Interviewer: The target is a metal-sulfur cluster assembly factor from Bacteroidota: METKAPDTLERVLETLKYIIDPEIGINIVDLGLVYKVTAEEERIYIELTLTTKGCPMSGTITTATQQILKRMFPTHGIEVELVWWPMWSPELITDEGRRQLDKM

The starting nanobody, numbered sequentially along its chain, is: QVQLQESGGGTVQPGGSLKLSCSAAPESFSRLFAVGWFRQAPGQEREFVAGIILTLGTTYYADSVKGRFTISRDNAMNAVYLQMNSVKAEDTAVYYCAAQTEYRIPNSPENYAYWGQGTQVTVSS

This is the structural model for those sequences.
């Protein structure tokens, strides 16, 4: 019975909003950098991208993502993967992300 | 298995309004994470219109509809709505609702597992 999967996905996405892209200053969810979240009973799998391929900050963002999820979901195995397809574009930014960018 | 049903399509004058609905049975709807609307005009590929994460209320809009269309949810009615205001001739298309049971970025039709059969919207004077 999978009655709680949407709640776990929601909690994961809210947790990911604590991760800030250091170049832009907006969280990775509102920048549209989170491509996939799969929440299973004992596993959370995340696909992330970055605004620039080959960015030296890629290890920092993936490590921070894994660390916060391990803290918040201690009973789950956490997998974080960087992906580059489809290529990121500004149209993936959420309405909230655009509002925050407008304030800068 | 999720069965999505669109309704509310029809003919509307330029500048007018129309409201589309996407619904599912309660037990199916409770398993959905997100719903999106796509549209397809003759000779074109399906394009993203709007999306909503059902539990969070987070919304996404294609630039072509921003400010004119509003996506909303009514979890008690097991439905998602697309309010189409200030419609233009280029909004003429078959509109499809689609759903995810896991999170994927909302803009691509391949990221949605379930699809309705579509409802026609025609903007004509």
């Amino acid at each position: 019975m999978e009655t709680k999967a949407p709640d776990t996905l929601e909690r994961v996405l809210e947790t990911l909003k604590y991760i800030i892209d250091p170049e832009i200053g907006i969280n990775i969810v509102d920048l549209g950098l989170v491509y996939k979240v799969t929440a299973e009973e004992e596993r959370i799998y995340i696909e992330l991208t970055l605004t620039t391929k080959g960015c030296p900050m890629s290890g920092t963002i993936t490590t921070a993502t894994q660390q916060i999820l391990k803290r918040m979901f201690p009973t789950h195995g956490i997998e974080v993967e960087l992906v580059w397809w489809p290529m990121w574009s500004p149209e993936l930014i959420t309405d909230e992300g655009r509002r925050q960018l407008d304030k800068m | 298995q999720v069965q999505l049903q669109e309704s509310g399509g029809g003919t509307v004058q330029p500048g007018g309004s129309l409201k589309l609905s996407c619904s599912a049975a309660p037990e199916s709807f409770s398993r959905l994470f997100a719903v999106g609307w796509f549209r397809q005009a003759p000779g074109q590929e399906r394009e993203f219109v709007a999306g909503i994460i059902l539990t969070l209320g987070t919304t996404y809009y294609a630039d072509s509809v921003k400010g004119r269309f509003t996506i909303s949810r009514d979890n008690a009615m097991n439905a998602v709505y697309l309010q189409m205001n200030s419609v233009k001739a280029e909004d003429t298309a078959v509109y499809y609702c689609a759903a995810q049971t896991e999170y994927r970025i909302p803009n691509s039709p391949e990221n949605y597992a379930y699809w309705g059969q579509g409802t026609q919207v025609t903007v004509s004077s």

Designer: Every structure and every effect on binding here is a computer prediction, with nothing measured.

Interviewer: The first round changes the binder's Y to K at position 103. What happens?

Designer: Y103, in CDR3, rests against target L13, V34, K36 and V37, and shares a backbone hydrogen bond with V37. The variant comes out far behind in the prediction, so the starting design remains the current lead. No reliable binding pose emerges, probably because a charged chain is a poor substitute for a ring on this largely nonpolar patch.

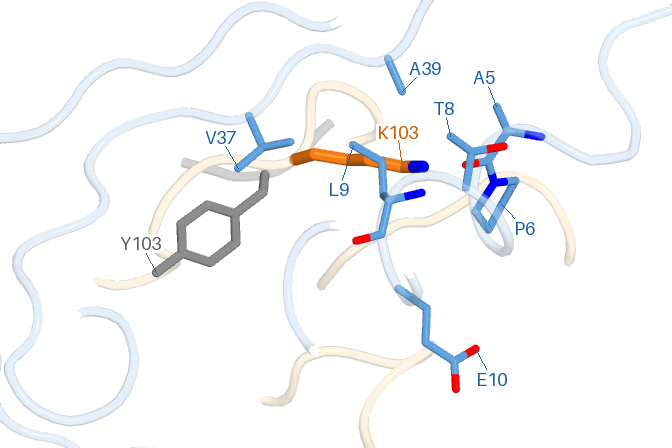
Y to K at position 103 is laid onto the earlier pose, with the old side chain gray, the new one orange, and target residues including L9, E10 and V37 blue. Dashes in these pictures mark polar contacts in a single prediction; a bond that most other predictions lack is treated as absent in the text.

Interviewer: What about T to Q at position 59?

Designer: T59, in CDR2, hydrogen bonds to target D95. The prediction puts the two designs about level, and threonine stays. Glutamine bonds to D95 backbone to backbone, which suggests that the side chain matters little here.

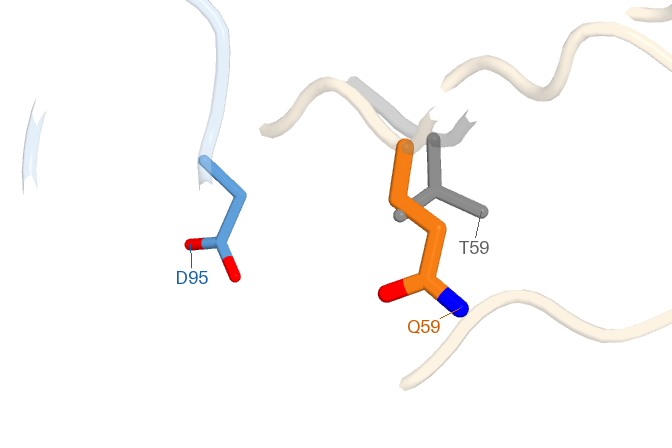
T to Q at position 59 is shown with target D95.

Interviewer: The next round pairs L to G at position 32 with E to Q at position 102.

Designer: L32, in CDR1, grazes target P6, while E102, in CDR3, hydrogen bonds to target T38. The pair comes out roughly even and is not kept. G32 brushes target D7, L9 and L13, and Q102 brushes V37 and T38. The pose shifts, taking binder F33 off target L13 and binder L56 off target E10. Neither replaced side chain seems essential.

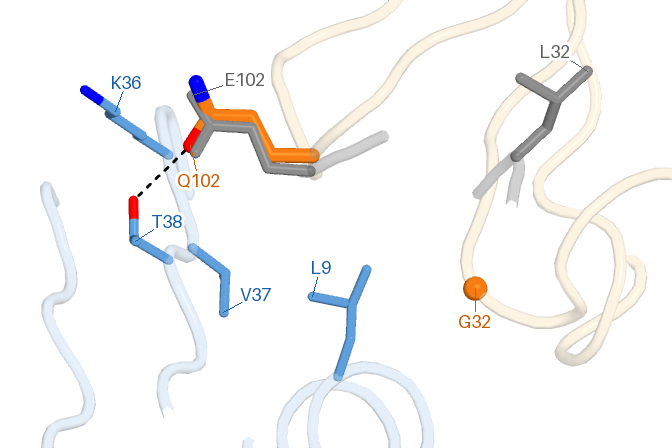
E to Q at position 102 and L to G at position 32 appear with target L9, K36, V37 and T38.

Interviewer: How does F to H at position 33 fare?

Designer: F33, in CDR1, lies against P6, L9 and L13 on a target helix. Histidine comes out behind in the prediction and is dropped. Of those partners it keeps only L9. Other contacts rearrange, with binder E102 losing its hydrogen bond to target T38. A smaller, more polar ring probably covers this greasy face less well.

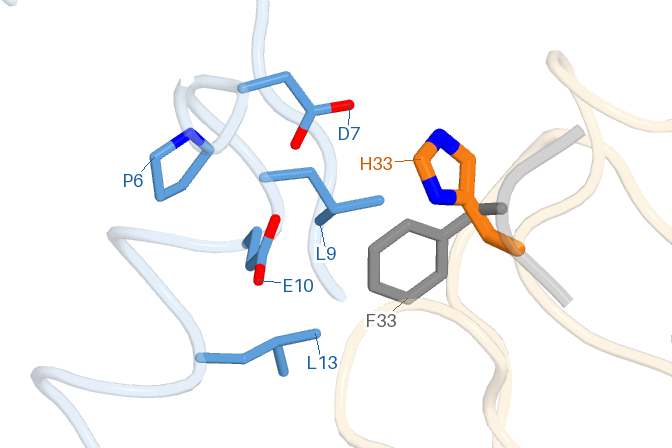
F to H at position 33 is shown with target P6, D7, L9, E10 and L13.

Interviewer: And R to E at position 104?

Designer: R104, in CDR3, leans on K36 in a target strand, putting two positive charges close together. The mutation comes out far ahead in the prediction and gives us a new current lead. Glutamate still lies against K36 and now forms a salt bridge with it, while binder I105 gains contact with target P86. Turning repulsion into attraction is the likely reason.

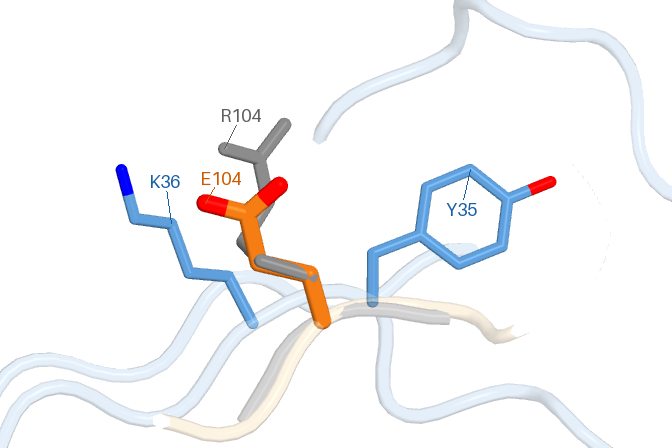
R to E at position 104 appears beside target Y35 and K36.

Interviewer: Suppose we combine F to W at position 33 with I to F at position 105?

Designer: In the current lead, F33 touches target P6, L9, E10 and L13. I105 sits against target Y35, P86 and L92, with a backbone hydrogen bond to Y35. The prediction leaves this pair far behind, so both are discarded. There is no dependable pose to inspect. Both side chains grow and may crowd the interface, but either or both could be responsible.

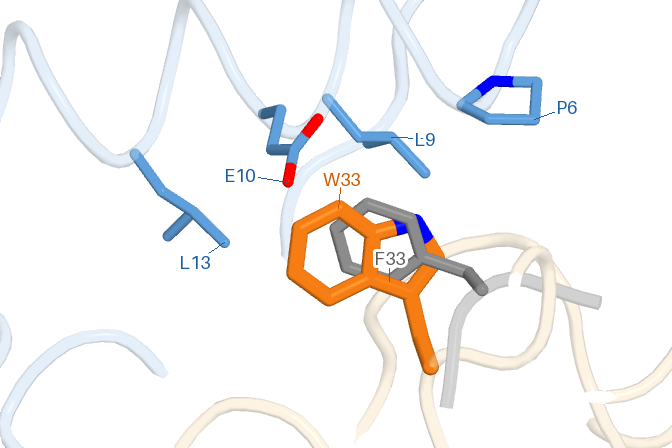
F to W at position 33 is shown with target P6, L9, E10 and L13.

Interviewer: What does T to V at position 55 do?

Designer: T55, in CDR2, only skims target E10 at this stage. Valine comes out behind, and threonine stays. The new side chain settles against E10, while binder I105 loses contact with target L92. Swapping a hydroxyl for a methyl group beside an acidic residue may be unfavorable.

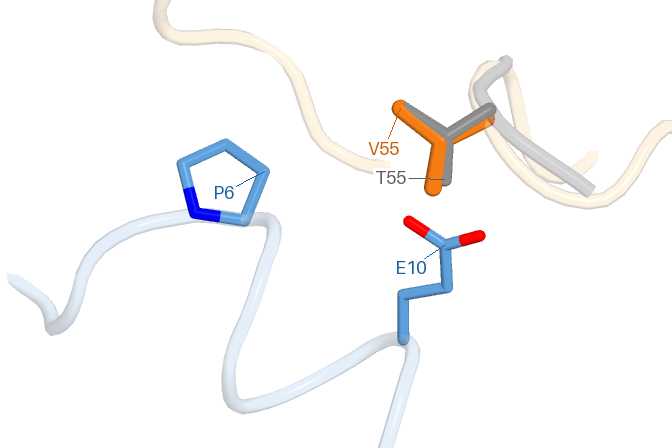
T to V at position 55 appears with target P6 and E10.

Interviewer: Next is Y to K at position 103 again, now with binder E104 beside it.

Designer: Here Y103 touches target L13 and the stretch from V34 to V37, keeping its backbone bond to V37. Lysine again falls far behind in the prediction and is rejected. Once more the binder cannot be placed with confidence. Lysine could in principle make the same backbone bond, so the side chain probably makes the difference.

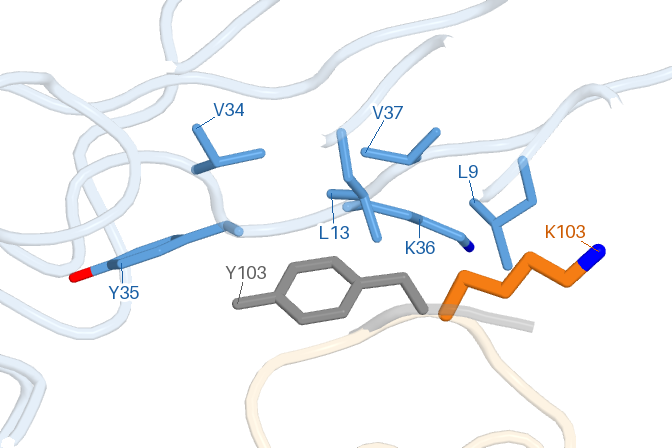
Y to K at position 103 is shown with target L9, L13 and V34 through V37.

Interviewer: How about L to R at position 56 together with E to Q at position 104?

Designer: L56, in CDR2, lies along E10, L13 and E14 of the target helix, and E104 has its salt bridge to target K36. This variant comes out far behind the current lead, which stands. R56 forms salt bridges with E10 and E14 but leaves L13, while Q104 touches K36 without a salt bridge. Binder T58 and Y60 also lose target T94, and binder T59 loses its backbone bond to D95. The new charge pairs apparently cannot offset these losses, though the cost cannot be assigned to one mutation.

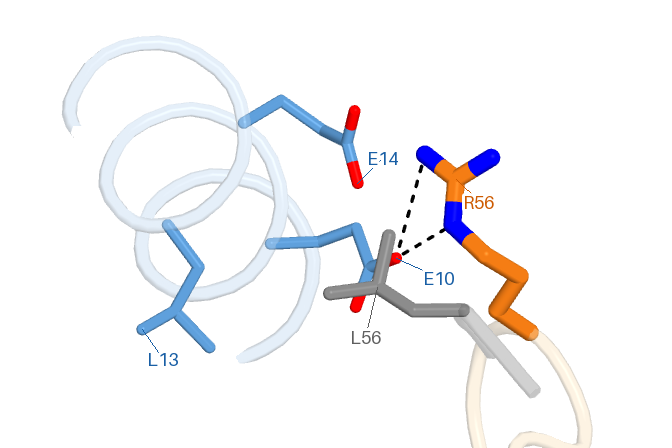
L to R at position 56 appears with target E10, L13 and E14.

Interviewer: What happens with T to I at position 58?

Designer: T58, in CDR2, rests on T94 in a target loop. Isoleucine comes out ahead in the prediction and joins the current lead. It touches the same residue, so the contacts alone do not explain the gain. A larger nonpolar side chain may simply cover that spot better.

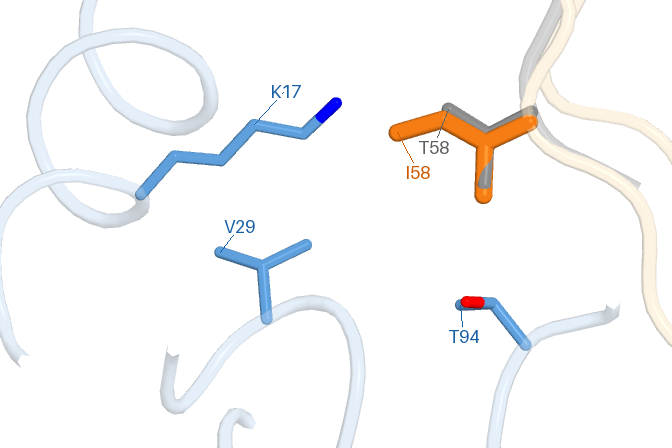
T to I at position 58 is shown with target K17, V29 and T94.

Interviewer: And L to D at position 56?

Designer: L56 still lies against target E10, L13 and E14. In the prediction aspartate lands far behind, so leucine stays. That packing disappears, a negative charge sits near E10 and E14, and binder F33 loses contact with E10. Charge repulsion and lost nonpolar contact probably both contribute.

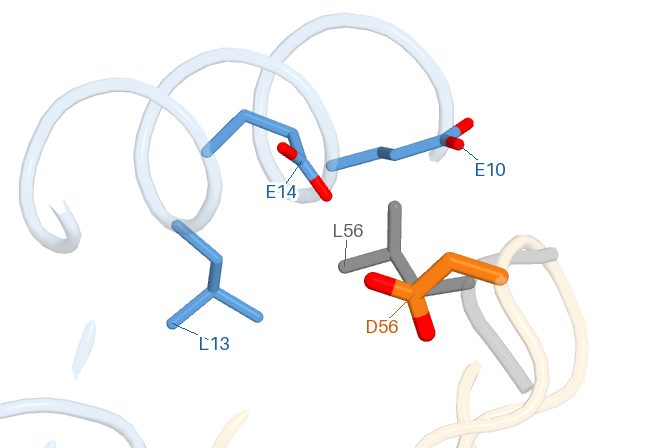
L to D at position 56 appears beside target E10, L13 and E14.

Interviewer: This round has I to V at position 105 and E to N at position 110.

Designer: I105 contacts target Y35, P86 and L92, whereas E110, also in CDR3, has no lasting partner on the target. The result is about level, and neither mutation is kept. Valine retains Y35, L92 and the backbone bond but no longer reaches P86. N110 stays unengaged, and binder Y103 slips off target Y35. A slightly smaller branched side chain seems tolerable at 105.

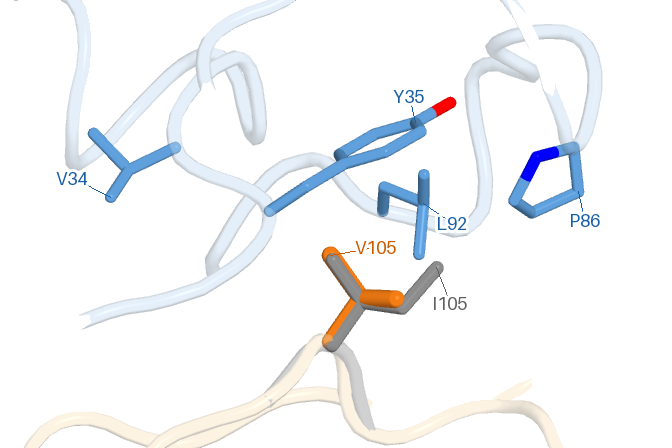
I to V at position 105 is shown with target V34, Y35, P86 and L92.

Interviewer: Where does E to T at position 102 come out?

Designer: E102 now makes only glancing contact with target L9, V37, T38 and A39. Threonine roughly ties in the prediction and is not carried forward. It hydrogen bonds to the backbone of target V37, while binder I105 loses target L92, so the gain and loss may cancel.

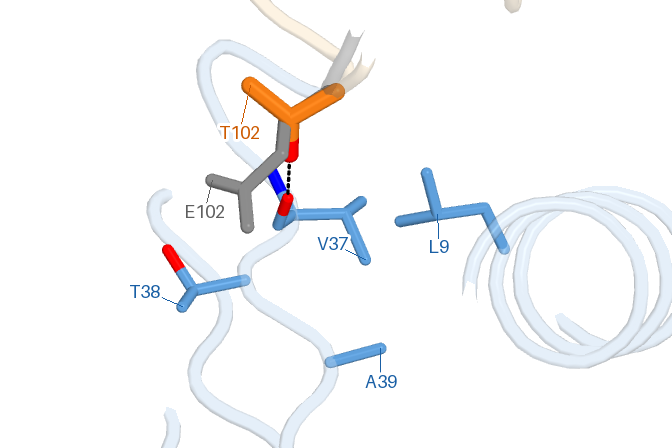
E to T at position 102 appears with target L9, V37, T38 and A39.

Interviewer: What about L to F at position 32?

Designer: L32 has no consistent contact with the target in the current lead. The variant comes out about even, so leucine remains. Phenylalanine finds no partner either, which is probably why it makes so little difference.

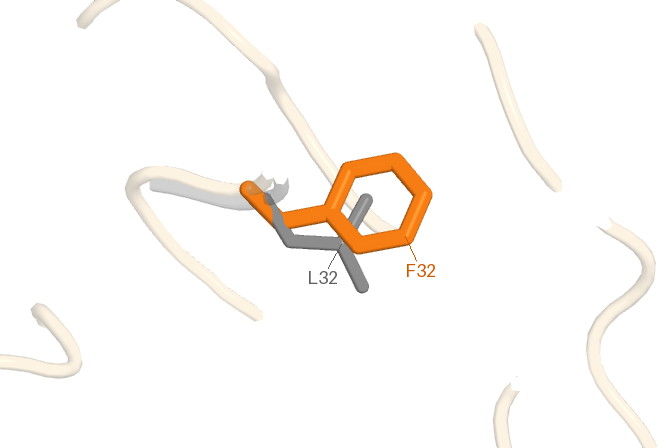
L to F at position 32 is shown with no target residue near enough to draw.

Interviewer: How does Y to G at position 60 compare?

Designer: Y60, in CDR2, lies against target L92 and T94. The prediction puts glycine behind, and tyrosine is retained. G60 only brushes target T94 and D95, and binder D63 ends up near the like-charged target E91. Binder Y103 also loses its contact with target Y35 and its hydrogen bond to the V34 backbone. The ring at 60 probably both covers surface and steadies the wider interface.

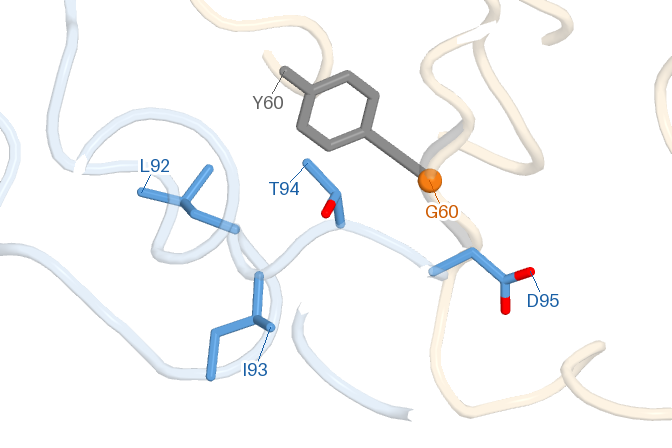
Y to G at position 60 appears with target L92, I93, T94 and D95.

Interviewer: What comes of T to S at position 55 with S to R at position 108?

Designer: T55 grazes target E10, and S108, in CDR3, has no regular target contact. The pair comes out ahead in the prediction and becomes the current lead. S55 sits against E10, and R108 reaches target P86. Serine keeps the hydroxyl that valine lacked, and arginine adds reach. Either could help, but neither is tried alone.

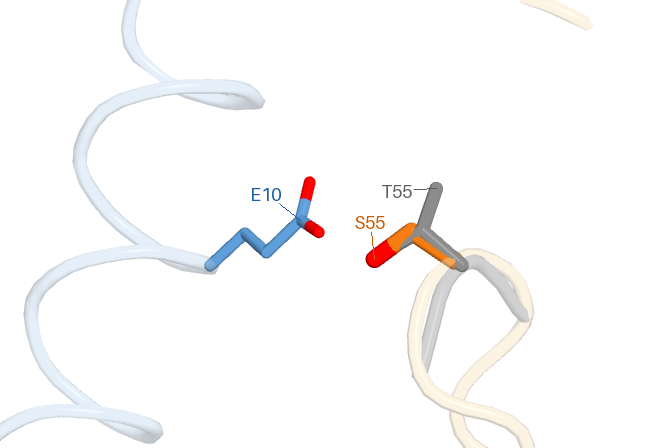
T to S at position 55 is shown with target E10.

Interviewer: Where does that leave the design?

Designer: This is the best design overall, far ahead of the start in the prediction and with a confidently modelled interface. It carries T to S at position 55, T to I at position 58, R to E at position 104 and S to R at position 108.

Its sequence is: QVQLQESGGGTVQPGGSLKLSCSAAPESFSRLFAVGWFRQAPGQEREFVAGIILSLGITYYADSVKGRFTISRDNAMNAVYLQMNSVKAEDTAVYYCAAQTEYEIPNRPENYAYWGQGTQVTVSS

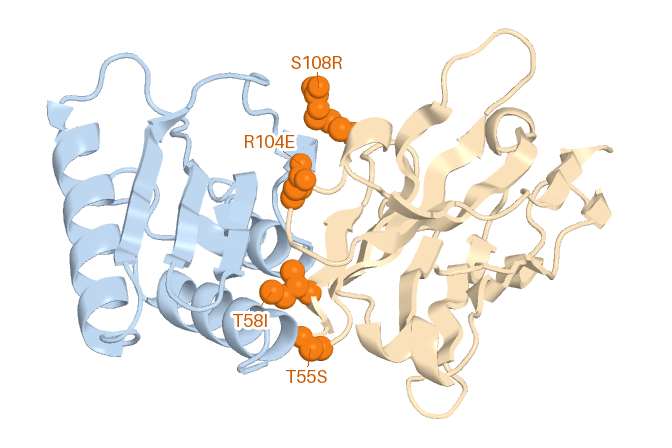
The whole final complex has the target in pale blue and the binder in pale orange, with side chains that differ from the start as orange spheres.

Interviewer: So what does this target want from a binder?

Designer: The predictions favor a CDR3 that pairs backbone to backbone with target Y35 and V37, with tyrosine at 103 and a branched nonpolar residue at 105. Between them they favor an acidic residue at 104 facing target K36. That is the largest single gain, although the final model shows contact there without the salt bridge.

Along the target helix they favor phenylalanine at 33 and leucine at 56, despite the nearby acids. Around target L92 and T94 they favor isoleucine at 58 and tyrosine at 60. Serine at 55 and arginine at 108 are supported only as a pair, while binder positions 32, 59, 102 and 110 tolerate the mutations tried.

The predictions argue against lysine at 103, a positive charge at 104, an acid at 56, histidine at 33, valine at 55 and removing the side chain at 60. They also disfavor two combinations: enlarging 33 and 105 together, and placing arginine at 56 while neutralizing 104.